# Designing a minibinder against a SWIM-type domain-containing protein

The target was a SWIM-type domain-containing protein from Acrocarpospora, or possibly one domain of it. Its site lay mainly across strands, where aromatic side chains were bordered by charged ones.

Target sequence: MAARSLHELAESQLSATTPQARIRGRELEMAGAVQVLRFTPRMVVAEVDDSTTRVEMGVTDEYLWWYCSCVEGRTGAFCGHCVATALAIGRTPR

Starting binder, 83 residues: NNLDLKGFSEPAQKFIRVIAKMIEEYPGEEHIPEILENVVYQLRPNLTEEDKKKALAKLKELKKEAPEEEKPLYQTVIEVLSQ

Predicted complex (target, then binder):
């Protein structure tokens, strides 16, 4: 069994995320607000069209880490922008 | 990466390993210092005070041996963990 991928760990994180962040993230993703700027098996960089926020997310040693430039994200929260990005990379495995 | 972490608790090993691998893999990533701060905040509660002291000593050793471009990132982690 291979180590879990970025999208698998990000999807798992959704279960631990607040309902408010999940709802907001789904709305943003459905609206096409997420522009993926860079995407590798272990890392994603995206811009979210919600006050021009930047999301970076990745996996190191089975540990999911994330960054969002928004106010909520700067507290370390897996915010709606992080949720939107997780949904975008899970939907489009290009 | 060639980390010998015998003698560290499992939470301390996880902490040091994740930090060292992130710094090695992403030394030029624009927001890596802020990302590392978040990682410290998320993993620090799993460390006893003894774990923190040992991890700080190991991180200082890793900083000393690291390439110059990586040293500021180790310093950031050391400073945040020392708070």
């Amino acid at each position: 069994m291979a180590a879990r991928s970025l999208h698998e760990l990000a999807e798992s994180q959704l279960s631990a995320t607040t309902p408010q962040a999940r709802i907001r993230g789904r709305e943003l993703e459905m609206a096409g607000a997420v522009q993926v700027l860079r995407f590798t098996p272990r890392m994603v960089v995206a811009e979210v069209d919600d006050s021009t926020t930047r999301v970076e997310m990745g996996v190191t040693d089975e540990y999911l880490w994330w960054y969002c430039s928004c106010v909520e994200g700067r507290t370390g929260a897996f915010c709606g922008h992080c949720v939107a990005t997780a949904l975008a990379i899970g939907r489009t495995p290009r | 990466n060639n980390l010998d972490l015998k003698g560290f608790s499992e939470p301390a090993q996880k902490f040091i390993r994740v930090i060292a691998k992130m710094i090695e893999e992403y030394p030029g990533e624009e927001h890596i210092p802020e990302i590392l701060e978040n990682v410290v905040y998320q993993l620090r509660p799993n460390l006893t005070e003894e774990d923190k002291k040992k991890a700080l000593a190991k991180l200082k050793e890793l900083k000393k041996e690291a390439p110059e471009e990586e040293k500021p990132l180790y310093q950031t982690v050391i400073e945040v963990l020392s708070q």

All structures and effects on binding were computed, not measured.

The binder's first helix ran past target T60, D61 and R42, and the following loop reached target R38. Its second helix covered target Y63, W65, W66 and Y67. Each step mutated the current lead, meaning the best design so far.

## The loop and second helix over the strands

Step 1. With Y to Q at position 26, E to R at 29 and L to D at 43, the binder likely ranked below the starting design. Position 26 lost target M43 and W65, while position 29 traded a salt bridge to target R38 for one to E56. Binder D43 hydrogen-bonded to target Y63, but the new polar contacts apparently could not replace those lost.

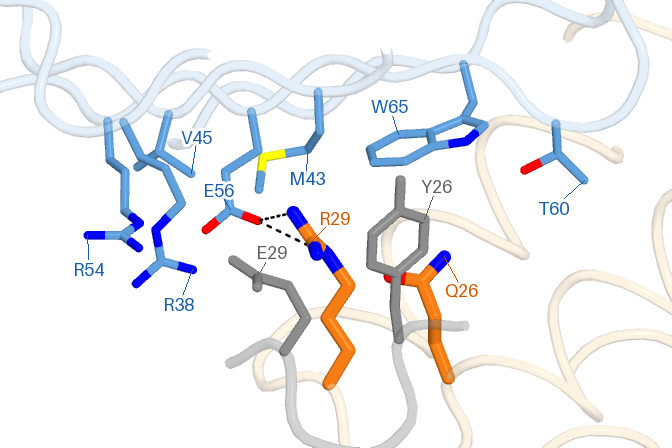
E to R at position 29 and Y to Q at 26 near target R38, M43, E56 and W65, with old side chains gray, new ones orange and target residues blue. Dashes in these pictures mark polar contacts in a single prediction; some don't hold up in repeat predictions, and the text doesn't count them.

Step 2. The bottom line on H to Y at position 31, I to V at 35, N to S at 38 and T to V at 76 was greatly improved predicted binding. Where asparagine had only grazed the target, binder S38 hydrogen-bonded to the backbone of target W66 and rested against Y67. Binder V35 kept isoleucine's partners, Y31 retained only target R54, and V76 made no steady contact. Binder Y41 also gained target R74. A small hydroxyl side chain plausibly suited the close approach to the strand, though no mutation was isolated. All four were carried forward in the current lead.

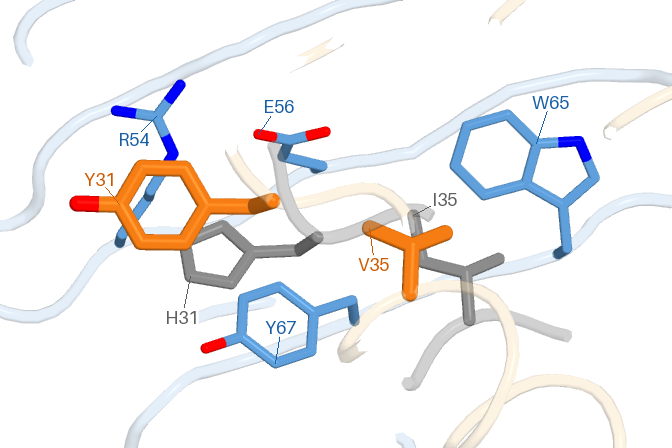
I to V at position 35 and H to Y at 31, with target R54, E56, W65 and Y67.

Step 3. V to I at position 35, S to D at 38, Y to L at 41 and K to E at 64 were expected to lower affinity sharply. Binder D38 lost the backbone hydrogen bond and sat near target E56, probably repelling it. Binder L41 lost tyrosine's hold on target R74 and T75, and the pose shifted.

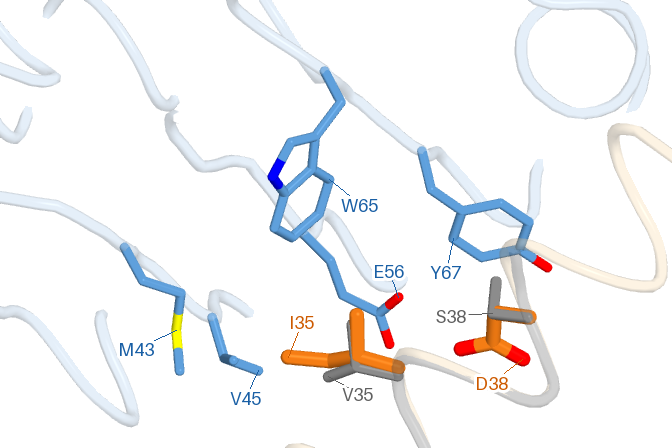
V to I at position 35 and S to D at 38 near target E56, W65 and Y67, with the old binder laid onto the new pose.

Step 4. Given E to D at position 34, S to E at 38 and Q to L at 42, the binder would likely bind far worse. It could not be placed reliably, so its contacts were unknown. Leucine, however, cannot reproduce the side-chain hydrogen bonding of binder Q42, which had engaged target Y63 and the W66 backbone.

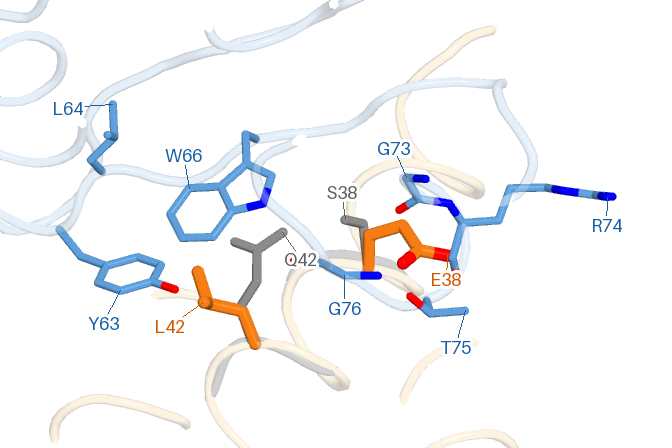
Q to L at position 42 and S to E at 38, laid onto the earlier pose near target Y63, W66 and G76.

## The charged borders of the site

Step 5. The variant with V to M at position 18, E to D at 29 and Y to F at 31 looked like a worse binder in prediction. Binder M18 reached target W65, and F31 still touched target R54. The shorter binder D29 lost its salt bridge to target R38 and approached the like-charged E56. That, with lost bridges to target D61, may explain the decline.

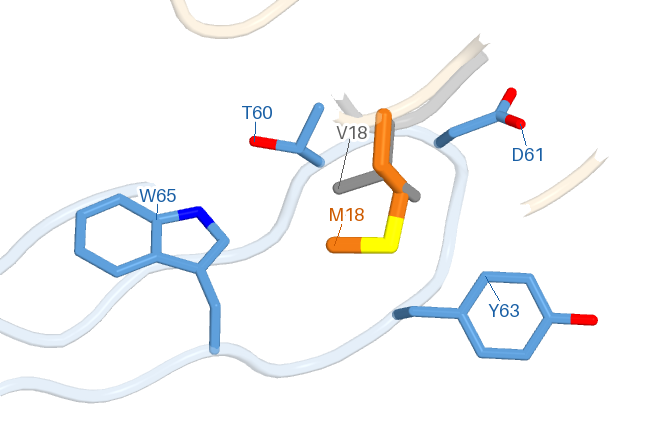
V to M at position 18, with target T60, Y63 and W65.

Step 6. With E to M at position 29, Y to R at 31, E to Q at 34 and L to V at 43, the binder likely ranked far below the current lead. Methionine touched target M43 but gave up the bridge to R38, while arginine brought positive charge beside target R54. Binder Q34 and V43 kept their partners, making charge mismatch a plausible cause.

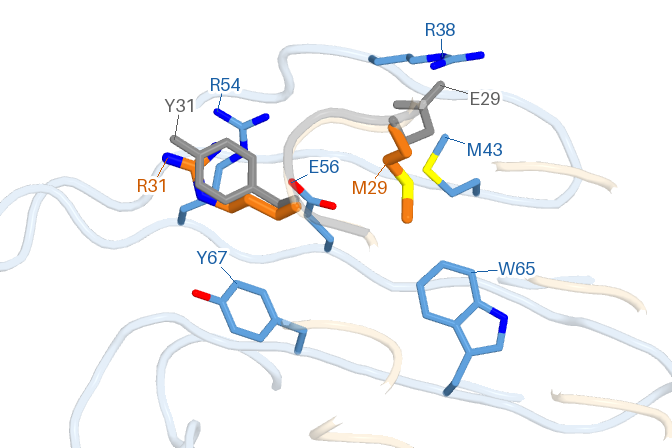
Y to R at position 31 and E to M at 29, with target R38, M43 and R54.

## Along the aromatic patch

Step 7. For P to V at position 27, Y to F at 31, V to P at 35 and E to Q at 37, the predicted verdict was much poorer binding. Binder F31 left target R54 and only brushed M43 and W65. Binder P35 kept valine's partners, but proline lacks a backbone amide hydrogen and may have strained the second helix. Positions 27 and 37 made no steady contact.

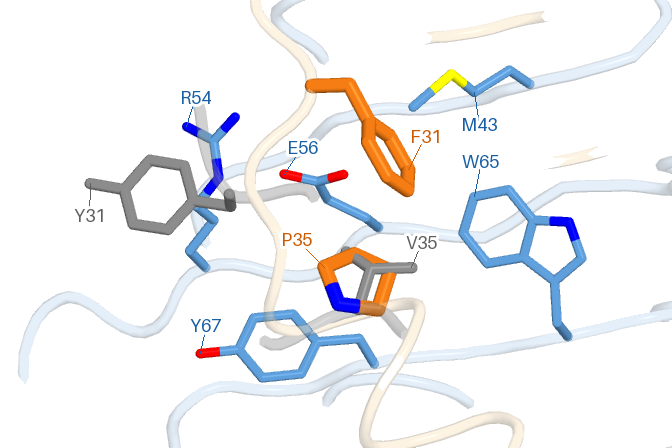
V to P at position 35 and Y to F at 31, with target R54, W65 and Y67.

Step 8. K to L at position 21, E to Q at 29, Y to F at 41 and Q to E at 42 were expected to cut affinity substantially. Positions 21 and 29 lost their bridges to target D61 and R38, and phenylalanine let go of target R74 and T75. Binder E42 still touched target W66 but lost glutamine's hydrogen bonds, perhaps because a carboxylate cannot donate any. Binder S38 also disengaged.

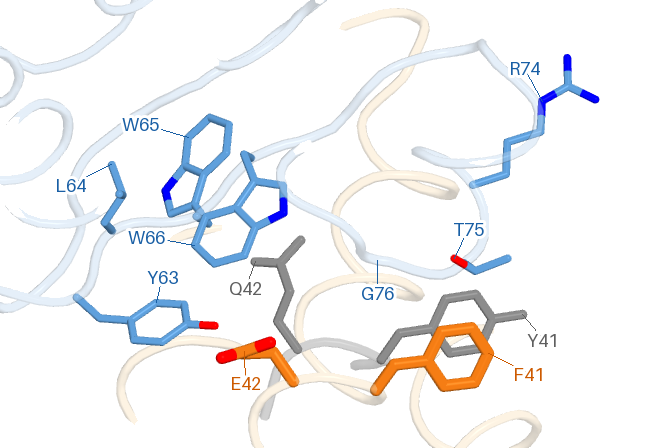
Q to E at position 42 and Y to F at 41, with target Y63, W66, R74 and T75.

Step 9. If given E to D at position 25, S to G at 38 and L to F at 43, the binder was predicted to bind far worse. Binder D25 still paired with target R42, and F43 still met target Y63. Glycine lost serine's contacts with target W66 and Y67, and its flexibility may also have loosened the helix.

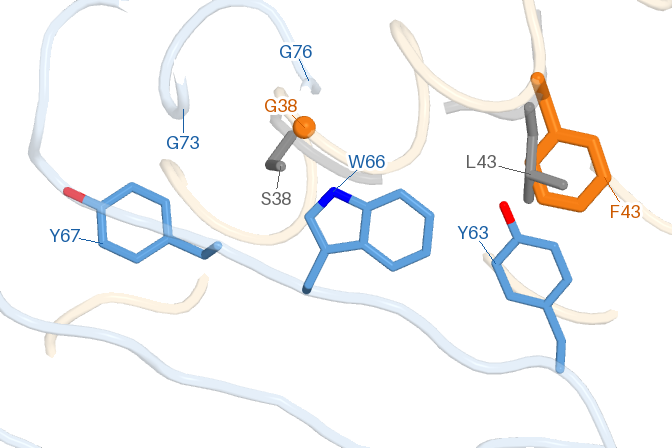
S to G at position 38 and L to F at 43, with target Y63, W66 and Y67.

Step 10. The variant carrying E to K at position 25, E to Q at 29, Y to A at 31 and V to E at 35 looked far weaker as modelled. The first three mutations removed contacts with target R42, R38 and R54, respectively. Binder E35 stayed against target W65 and Y67 but placed an acid beside E56, probably adding repulsion.

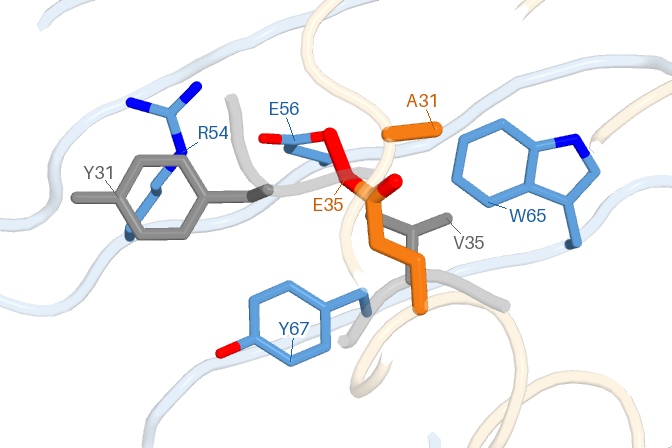
V to E at position 35 and Y to A at 31, with target R54, E56, W65 and Y67.

## The first helix and the target's acidic loop

Step 11. With V to L at position 18, E to D at 25 and L to V at 43, the binder likely ranked far below the current lead. The hydrophobic replacements kept their partners, but binder D25 lost target R42, and binder K14 and R17 lost contacts with target D61. Aspartate had kept its bridge in step 9, so shortening alone was an incomplete explanation.

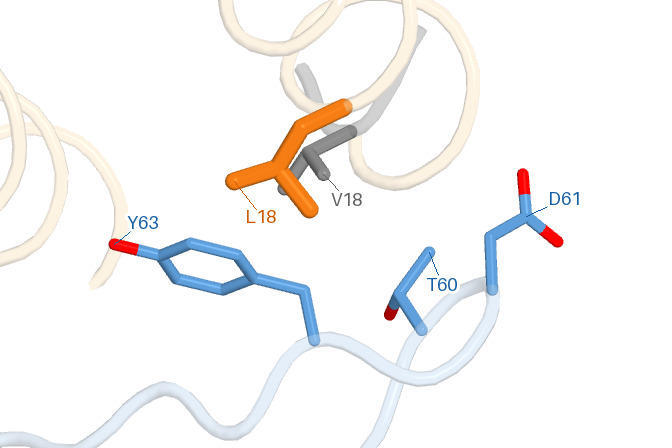
V to L at position 18, with target T60, D61 and Y63.

Step 12. The bottom line on K to Y at position 14, E to Q at 25, Y to Q at 31 and Q to V at 42 was far poorer computed binding. No dependable arrangement emerged. Removing the charges that had paired with target D61 and R42, along with the amide that had bonded to Y63 and W66, may have left too little to orient the binder.

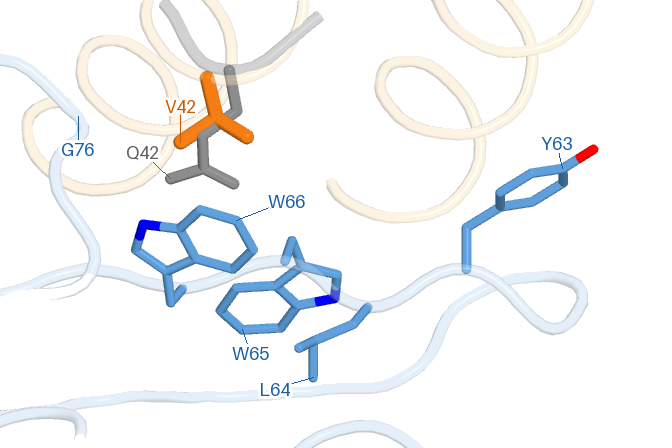
Q to V at position 42, with target Y63, W66 and G76.

Step 13. K to D at position 21, E to W at 29, V to M at 35 and Y to N at 41 were expected to reduce affinity greatly. Position 21 switched its bridge from target D61 to R42, and binder K14 also lost D61. Tryptophan exchanged target R38 for M43, V45 and E56, methionine kept valine's partners, and asparagine only skimmed target R74 and T75. The added packing apparently did not compensate.

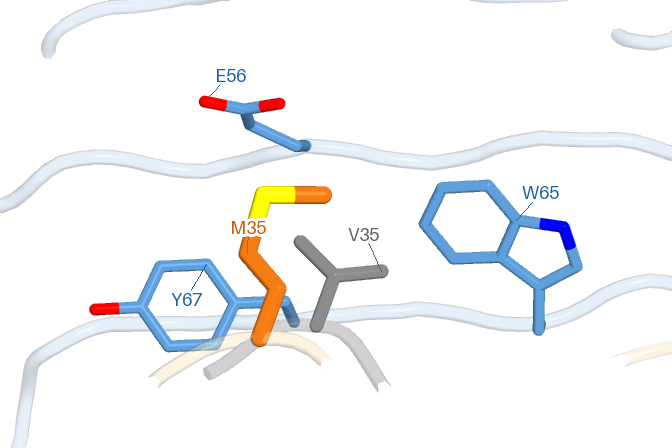
V to M at position 35, with target E56, W65 and Y67.

Step 14. Given K to Y at position 14, R to N at 17, K to L at 21 and S to N at 38, the binder was predicted to bind much worse. The salt bridges to target D61 vanished, although binder N17 hydrogen-bonded to it. The pose shifted, and binder positions 38 and 42 lost the target W66 backbone, suggesting that both helices had lost their anchors.

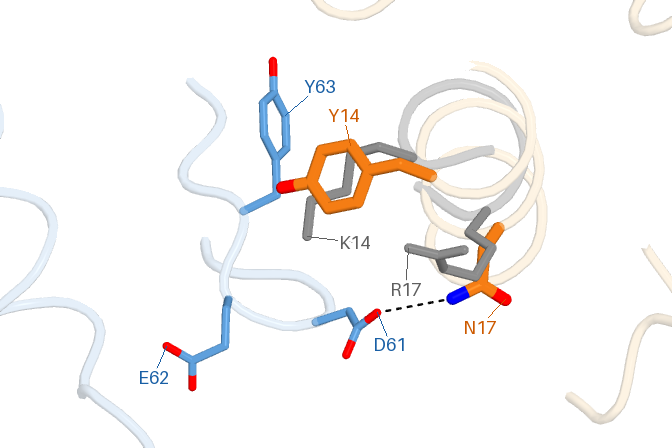
K to Y at position 14 and R to N at 17, with target D61, E62 and Y63.

## The periphery and centre of the interface

Step 15. The variant with P to V at position 27, E to Q at 37 and K to R at 60 looked like a better binder in prediction. These positions, in the loop, second helix and third helix, had no steady target contact before or after, so contacts did not explain the gain. All three mutations joined the current lead. Two had appeared in step 7, which pointed suspicion there toward binder P35 or F31.

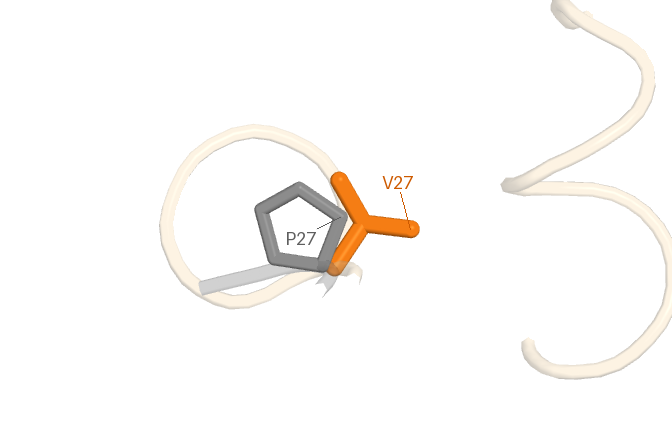
P to V at position 27, with no target residue close enough to draw.

Step 16. With K to Y at position 14, Y to W at 31, V to F at 35 and Q to Y at 42, the binder likely ranked far below the current lead. Its placement was too uncertain to assign contacts. The larger rings may have crowded the interface while displacing polar links to target D61, Y63 and W66.

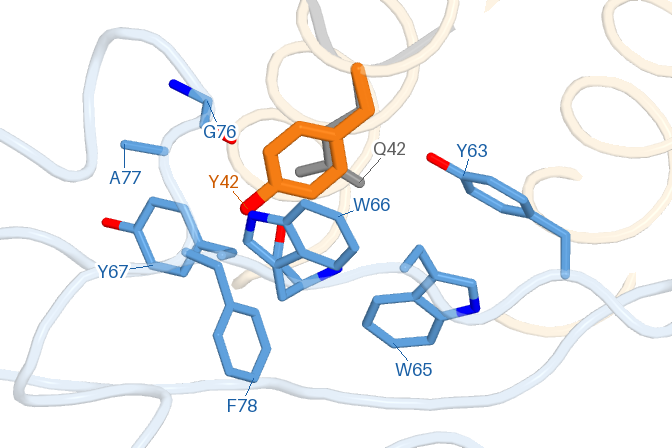
Q to Y at position 42, laid onto the earlier pose near target Y63, W66 and G76.

Step 17. For K to H at position 21, Y to K at 26 and E to D at 29, the predicted verdict was much poorer binding. Binder H21 hydrogen-bonded to target D61, but the salt bridges there disappeared. Binder K26 lost the ring's contacts with target M43 and W65, although binder V27 reached W65. Binder D29 kept target R38 this time, making the first-helix losses the likelier cause.

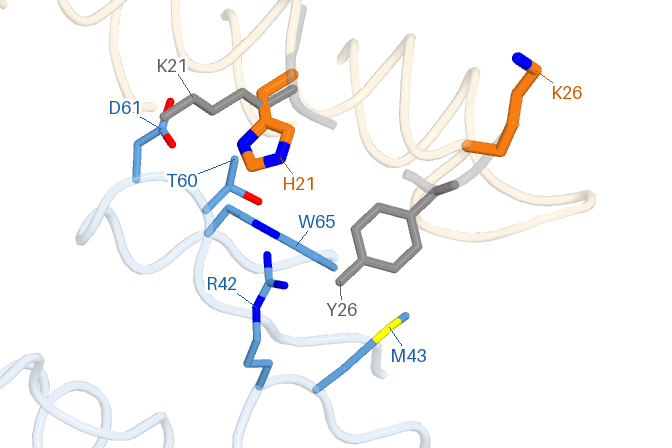
K to H at position 21 and Y to K at 26, with target M43, D61 and W65.

## The interface as a whole

The best design came from step 15 and also carried the mutations of step 2. Its predicted binding ranked far above the start, with a confidently modelled interface.

Final binder: NNLDLKGFSEPAQKFIRVIAKMIEEYVGEEYIPEVLQSVVYQLRPNLTEEDKKKALAKLRELKKEAPEEEKPLYQVVIEVLSQ

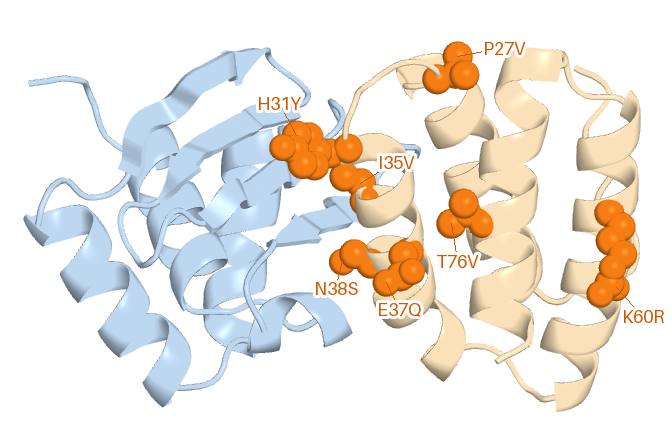
The final complex, with the target pale blue, the binder pale orange and side chains that differ from the start as orange spheres.

Because mutations came in groups, preferences at single positions remained inferences. On the binder's second helix, the predictions favored small, polar S38 and the amide of Q42 for hydrogen bonding to the target W66 backbone. Around them they favored hydrophobic cover for the target's aromatic patch from binder V18, M22, Y26, V35, V39 and L43, with tyrosines at 31 and 41 against target R54 and R74.

At the borders, the predictions favored complementary charge: basic side chains at binder positions 14, 17 and 21 around target D61, and glutamates at 25 and 29 facing target R42 and R38. They disfavored designs that removed those pairings, put acids near target E56 or a base near target R54, introduced proline or glycine into the second helix, or placed large rings at binder positions 35 and 42.